WalR is a bacterial transcriptional regulator, the response regulator of the WalK/WalR two-component system. The site considered here is a largely hydrophobic patch formed by helices and neighbouring strands and loops, with charged side chains around it.

Target sequence, which may cover only one domain: MTKKEIALLKLLIERRNEVVSREQILETVWGYDIYPSTRTVDNFILAFRKYFEVDPKIPQYFFSVRGVGYKFVCK

Starting binder, a helical miniprotein of 78 residues: MEEEIEEELKKRLKIYIKMAEQLIDEIKKRKPKKEHIKIYKLIIEDAKESVGKDPEVKKQAIEFASAFIEILKKLLKQ

The predicted pose of the binder on its target:
């Protein structure tokens, strides 16, 4: 797991139960200068589901919000 | 007062780190994918770096560790 993946994980947990847009993720984790495509963010979320969800196909923590971004849900 | 808050935040963070380490050890005993265990340990090592940081960083690390503990508990229940 890279430093960028850990940074994204921290961002989603810090803003738990809130939708964080793909743009906010890119700006916060990579900054304003140079950042990758949104596909990189999507691949990070797939990795989080692989490592942290009981069943990655039925996520209970890392949700997609179509057309917007991602949300970490925790009580 | 500020020193009491600082000491309490440090104590709480250390407790959560210890709890997460114990949960990771239990997961390792049951069903270790070594890659997953390594990743869980890296996350906890990152939280340990926050123990000596200012109160706001420790507060965020406590929230992080608390959420991580809940995930680990769910993995164990399977």
């Amino acid at each position: 797991m890279t430093k960028k993946e850990i940074a994204l994980l921290k961002l989603l947990i810090e803003r738990r139960n809130e939708v964080v847009s793909r743009e906010q993720i890119l700006e916060t984790v990579w900054g304003y200068d140079i950042y990758p495509s949104t596909r990189t963010v999507d691949n990070f979320i797939l990795a989080f589901r692989k490592y942290f969800e009981v069943d990655p196909k039925i996520p209970q923590y890392f949700f997609s919000v179509r057309g917007v971004g991602y949300k970490f849900v925790c009580k | 007062m500020e020193e009491e808050i600082e000491e309490e935040l440090k104590k709480r963070l250390k407790i959560y780190i210890k709890m997460a380490e114990q949960l990771i050890d239990e997961i390792k005993k049951r069903k270790p994918k070594k890659e997953h265990i390594k990743i869980y340990k890296l996350i906890i090592e990152d939280a340990k770096e926050s123990v000596g940081k200012d109160p706001e960083v420790k507060k965020q690390a406590i929230e992080f560790a608390s959420a991580f503990i809940e995930i680990l508990k769910k993995l164990l229940k399977q």

The binder's second helix lies against target M1, L9, K10, Y51 and F52, while its third reaches from L9 and I13 across to Y61 and F72. All structures and outcomes here are computed, and none has been measured. Each variant is made from, and compared with, the best design so far, called the parent sequence.

The first variant is E35V+H36F+E63W. Binder H36 rests on target Y51, while E35 only grazes target K50 and Y51, and E63 grazes R16. Predicted binding is weaker. No reliable placement of the binder emerges, so the contacts cannot show which of these polar-to-hydrophobic edits is responsible.

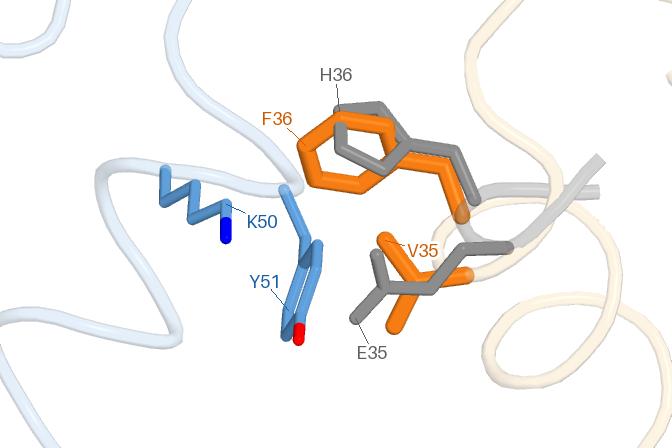
H36F and E35V overlaid on the parent pose near K50 and Y51, with old side chains in gray, new ones in orange and target residues in blue. In every panel, a dashed line is a polar contact in that particular model; the discussion ignores those that don't recur across predictions.

K74Y replaces a third-helix lysine that hydrogen-bonds to target Q60 and lies along Y61. The edit is predicted to be deleterious. The complex is left uncertain, but a rigid ring may be unable to reproduce the flexible stem and polar tip of lysine.

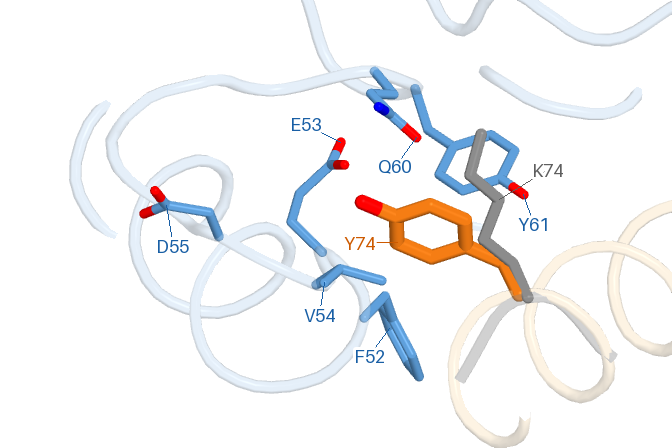
K74Y overlaid on the parent pose near target V54, Q60 and Y61.

In Q60H+E63D+I71V, the binder's own Q60 and E63 start at the fringes of target E14 and R16, and I71 sits against target F52, Y61 and F72. The combination is predicted to be neutral and is not kept. H60 gains a hydrogen bond to E14, D63 forms a salt bridge with R16, and V71 retains the aromatic partners. The polar gains may be worth little in water, or may be offset by the smaller valine.

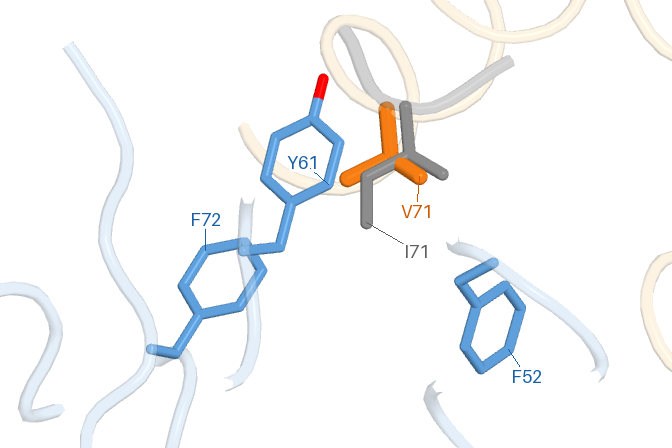
I71V against target F52, Y61 and F72.

L42W+F64I+F68I alters binder L42, which just reaches target M1, along with F64, which covers target L9, K10 and I13, and F68, which meets F52. This variant ranks lower and has no dependable pose. Isoleucine may fill less of the hydrophobic surface than the rings do, though the added tryptophan could also be at fault.

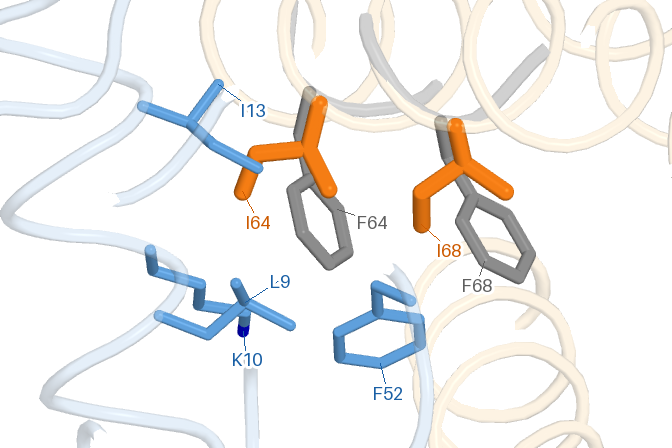
F64I and F68I overlaid on the parent pose beside target L9, K10, I13 and F52.

H36L+Y40I+A67Y involves both contact helices. Binder H36 touches target Y51, Y40 hydrogen-bonds to the Y51 backbone and leans on F52, and A67 faces target I13 and F72. Together the edits are predicted to impair binding. The new contacts are unresolved; loss of the Y40 hydroxyl and crowding at position 67 are both plausible causes.

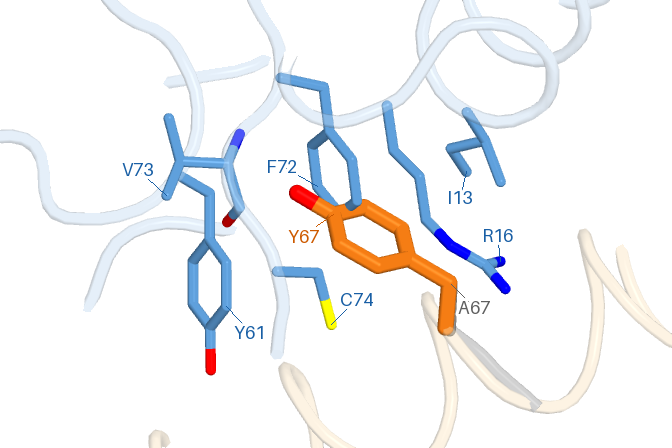
A67Y overlaid on the parent pose among target I13, R16, Y61 and F72.

Y40E+I71R+Q78A changes binder Y40 and I71, which both contact target F52, and the terminal Q78, which touches target V54. The set is predicted to be damaging, with no trustworthy bound structure. A likely cost is that of stripping water from charged groups to press them against an aromatic patch.

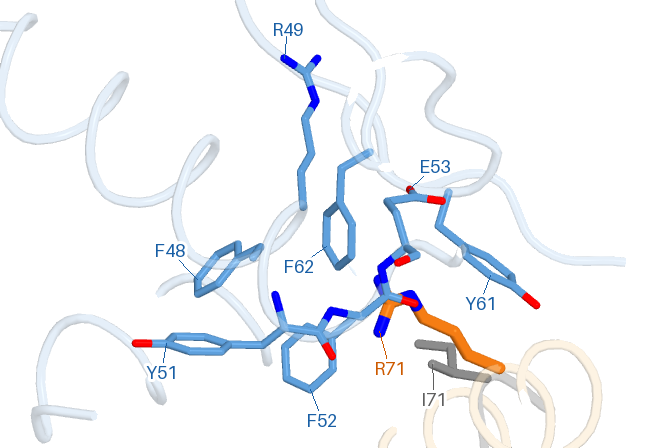
I71R overlaid on the parent pose near target F52, Y61 and F62.

I27L moves a methyl branch in the binder's first helix, at a position with no stable target contact. Predicted binding is much stronger, and this variant becomes the parent sequence. L27 has no stable target contact either, yet binder Y40 now packs against target Y51, and binder D46 against I6. Direct contact cannot explain the gain; leucine may adjust how the binder's helices fit together.

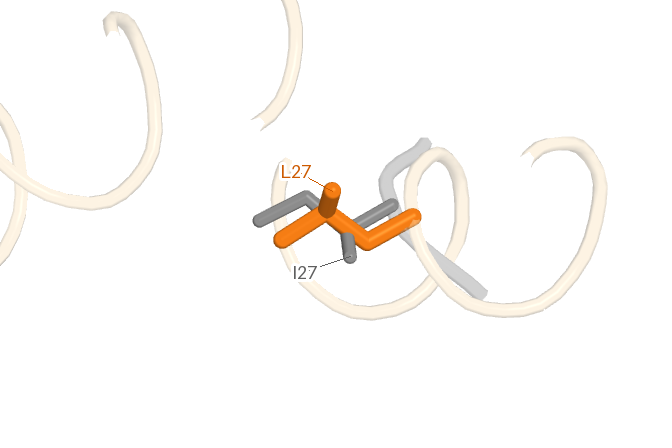
I27L in the binder, with no target residue near enough to draw.

E63D+A67V+E70M runs along the third helix. In the new parent sequence, E63 forms a salt bridge with target R16, A67 touches target I13 and F72, and E70 brushes Y61. The edits are predicted to improve binding, and all are carried forward. D63 keeps the salt bridge, V67 adds contact with R16, and M70 settles on target Y61 and C74. Wider hydrophobic coverage is a reasonable explanation, although no edit is tested alone.

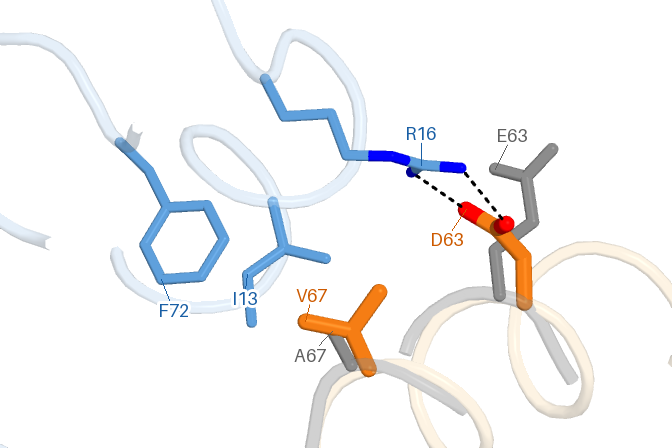
A67V and E63D beside target I13, R16 and F72.

Next comes E35L+F64Q+Q78K. Binder E35 by now pairs with target K50 and both hydrogen-bonds to and rests on Y51; binder F64 covers L9, K10 and I13, and Q78 touches V54. The variant ranks far lower. L35 and K78 make no lasting contacts, and Q64 holds only K10. Uncovering target L9 and I13 probably matters, as may the loss of the glutamate's polar links.

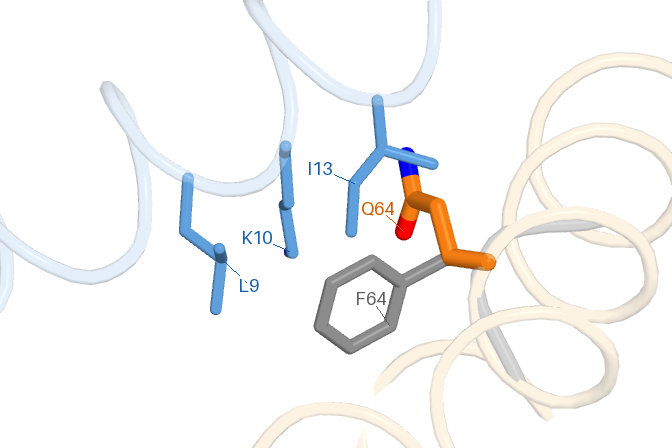
F64Q beside target L9, K10 and I13.

D46I replaces a second-helix aspartate that lies on target I6 and forms a salt bridge with K10. This single edit is predicted to be highly deleterious, and the binder can no longer be placed with confidence. Isoleucine cannot pair with lysine, which suggests that charge matters more here than extra hydrophobic surface.

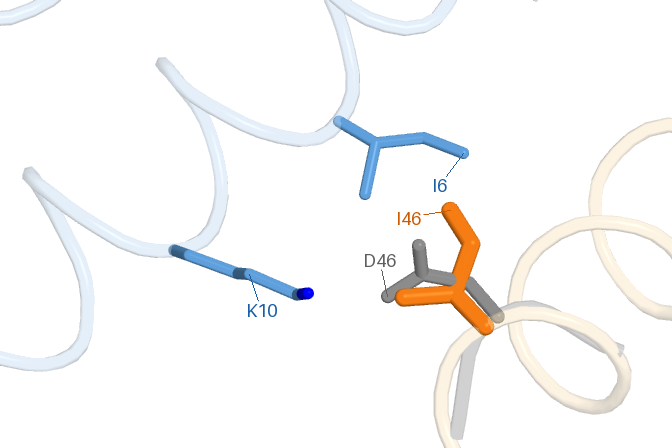
D46I overlaid on the parent pose beside target I6 and K10.

E35F+D63Y+V67L puts larger side chains where binder E35 engages target K50 and Y51, D63 pairs with target R16, and V67 meets I13, R16 and F72. Predicted binding is much weaker. F35 finds no steady partner, Y63 lies on I13 and R16 with a hydrogen bond to the latter, and L67 trades R16 for target C74. The new packing apparently fails to make up for the lost salt bridges.

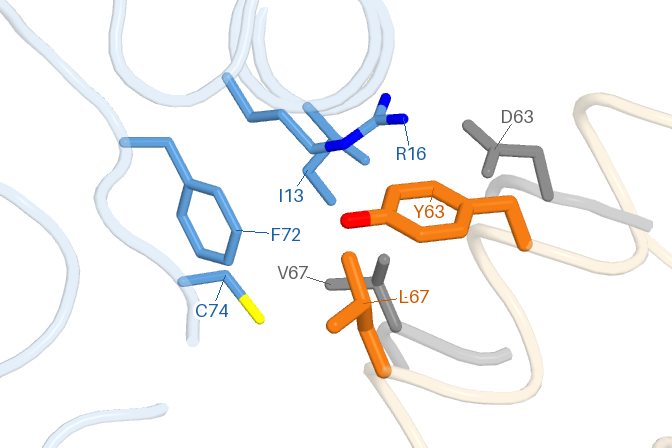
V67L and D63Y among target I13, R16, F72 and C74.

In H36V+L75F+Q78E, the original histidine contacts target Y51, and binder L75 and Q78 both contact target V54. The combination is predicted to impair binding severely. V36 scarcely reaches Y51, F75 spreads over target F52, E53 and V54, and E78 stays on V54. Binder L42 gains target M1, but Y40 and V67 lose their packing with Y51 and R16, hinting at an unfavorable shift of the whole binder.

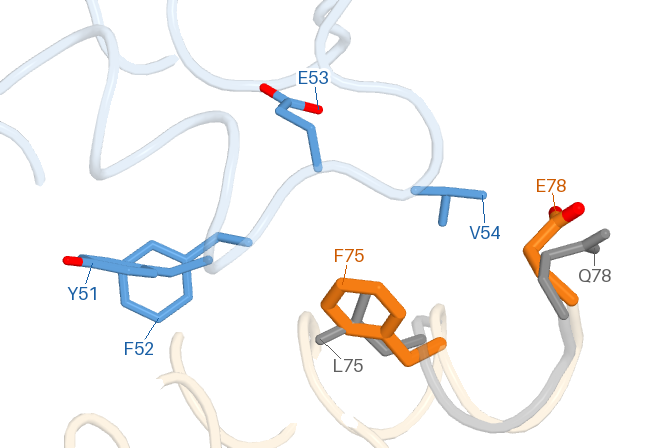
L75F and Q78E near target Y51, F52, E53 and V54.

L75N exchanges the same leucine, still resting on target V54, for a small amide. It ranks lower than the parent sequence. Binder N75 and H36 gain hydrogen bonds to the target backbone at F52 and K50, respectively, and L42 gains M1, while Y40 again loses packing with Y51. Such bonds must compete with water and seem a poor exchange for the leucine's nonpolar contact.

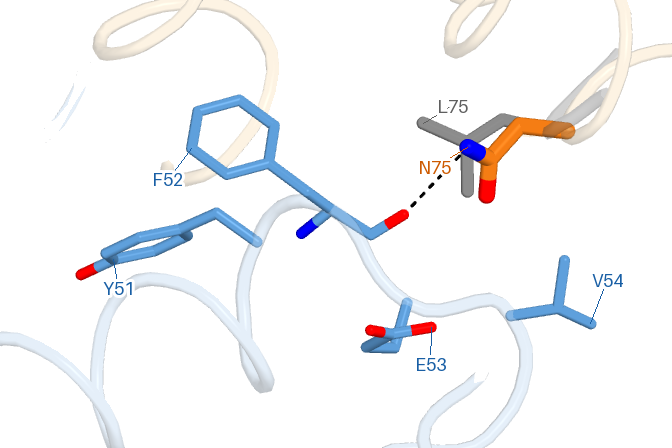
L75N near target Y51, F52, E53 and V54.

I39F+L42A+I71M changes binder I39, which touches target M1 and Y51; L42, at the edge of M1 and I6; and I71, set against F52, Y61 and F72. The set is predicted to be advantageous and enters the parent sequence. F39 reaches target T2, E5, I6, L9, F48, Y51 and F52, M71 adds F62, and A42 remains peripheral. Binder F68 and L75 gain packing with F52, I43 moves from M1 and F52 to I6, and E35 loses its salt bridge. The ring appears to fill a hollow between target helices, though its share of the gain cannot be separated from the other edits.

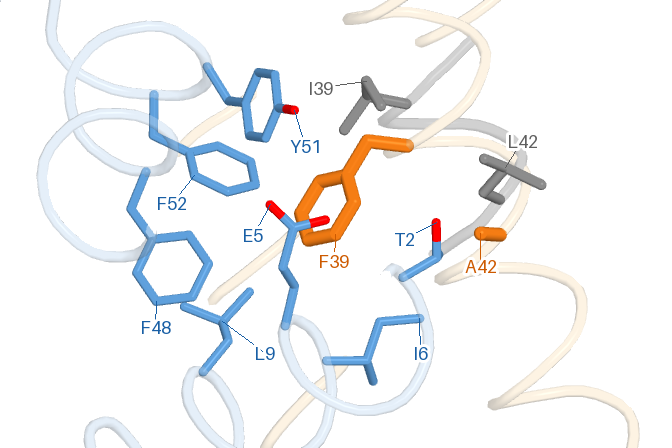
I39F and L42A with target T2, E5, I6, L9, F48, Y51 and F52.

Q78Y places a ring at the binder's last position, where glutamine touches target V54. The edit is predicted to be tolerated, without clear gain, and is not adopted. Tyrosine meets the same valine, so its extra surface seems to find little use.

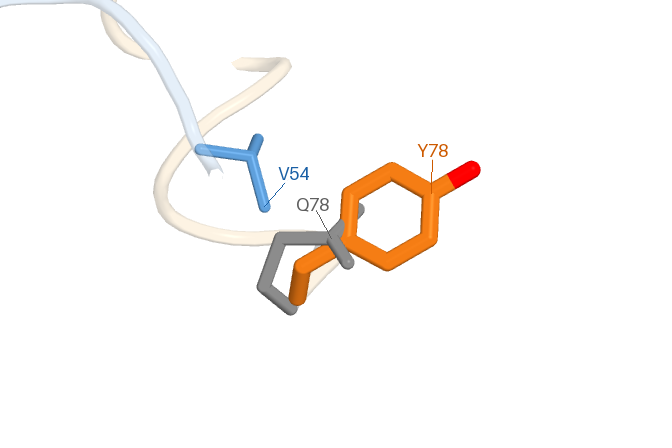
Q78Y beside target V54.

Y40F+D63A+L75D edits binder Y40, which lies on target Y51 and F52 and bonds to the Y51 backbone; D63, the partner of target R16; and L75, now on F52. The result is predicted to be very damaging. F40 keeps the packing without the hydrogen bond, A63 disengages, D75 only skims Y51, and binder M71 loses target F62. Missing polar anchors and a charge beside the aromatic patch may each contribute.

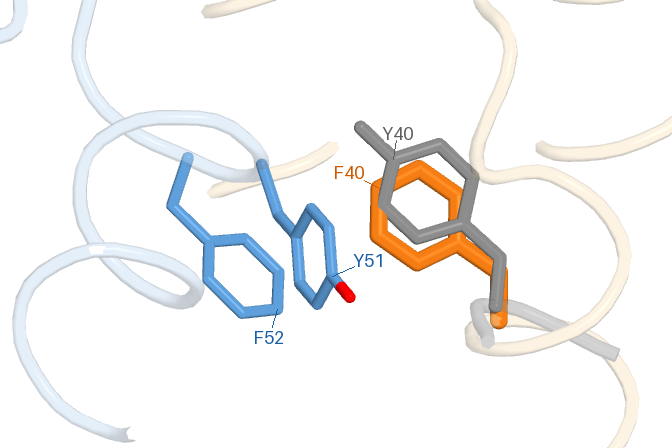
Y40F against target Y51 and F52.

In D46E+F68T+L75P, the starting aspartate contacts target I6 and K10, while binder F68 and L75 both rest on target F52. This variant ranks far lower. E46 preserves the salt bridge but leaves I6, and neither T68 nor P75 holds F52. Binder K38 picks up target E5 and Y51, yet H36 loses Y51 and Y40 loses its hydrogen bond. Reduced cover of F52 is a likely cause, and proline may also distort the end of the helix.

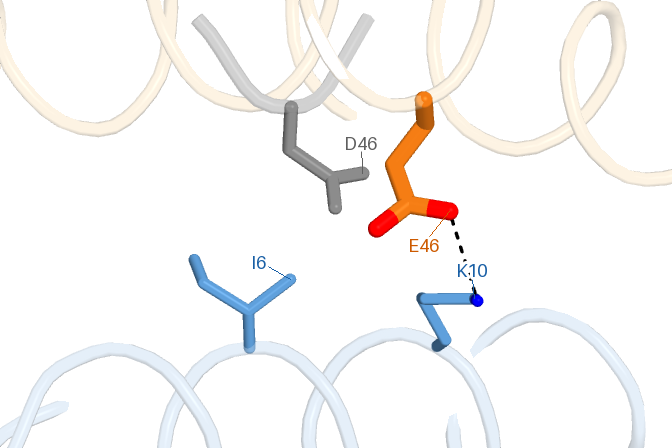
D46E beside target I6 and K10.

The best design carries I27L+I39F+L42A+E63D+A67V+E70M+I71M, and its predicted binding is much stronger than that of the starting binder, with a confidently modelled interface.

Final sequence: MEEEIEEELKKRLKIYIKMAEQLIDELKKRKPKKEHIKFYKAIIEDAKESVGKDPEVKKQAIDFASVFIMMLKKLLKQ

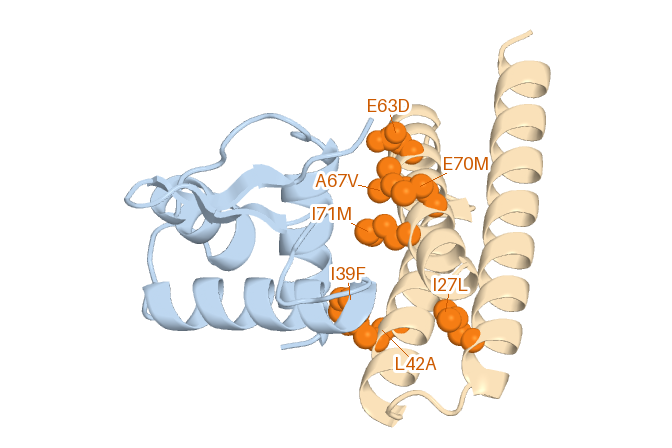
The final complex, with the target in pale blue, the binder in pale orange and side chains that differ from the start as orange spheres.

Against WalR, the predictions favor a broad hydrophobic face held by a few polar anchors. On the binder's second helix, that means an aromatic ring at 39 among target L9, F48 and Y51, a tyrosine at 40 to reach the Y51 backbone, and H36 alongside. On the third, it means phenylalanines at 64 and 68, a compact valine at 67, flexible methionines at 70 and 71 around target Y61, and leucine at 75 on target F52. Aspartates at binder positions 46 and 63 complement target K10 and R16, and binder K74 hydrogen-bonds to target Q60. Leucine is preferred at 27, away from the interface.

The predictions disfavor removing those acidic partners, placing polar or charged groups on the hydrophobic patch, shrinking the phenylalanines, and introducing rings at binder positions 67, 74 or 75. The preferences at 27, 46, 74 and 75 have support from single edits; the others come from combinations and are less certain.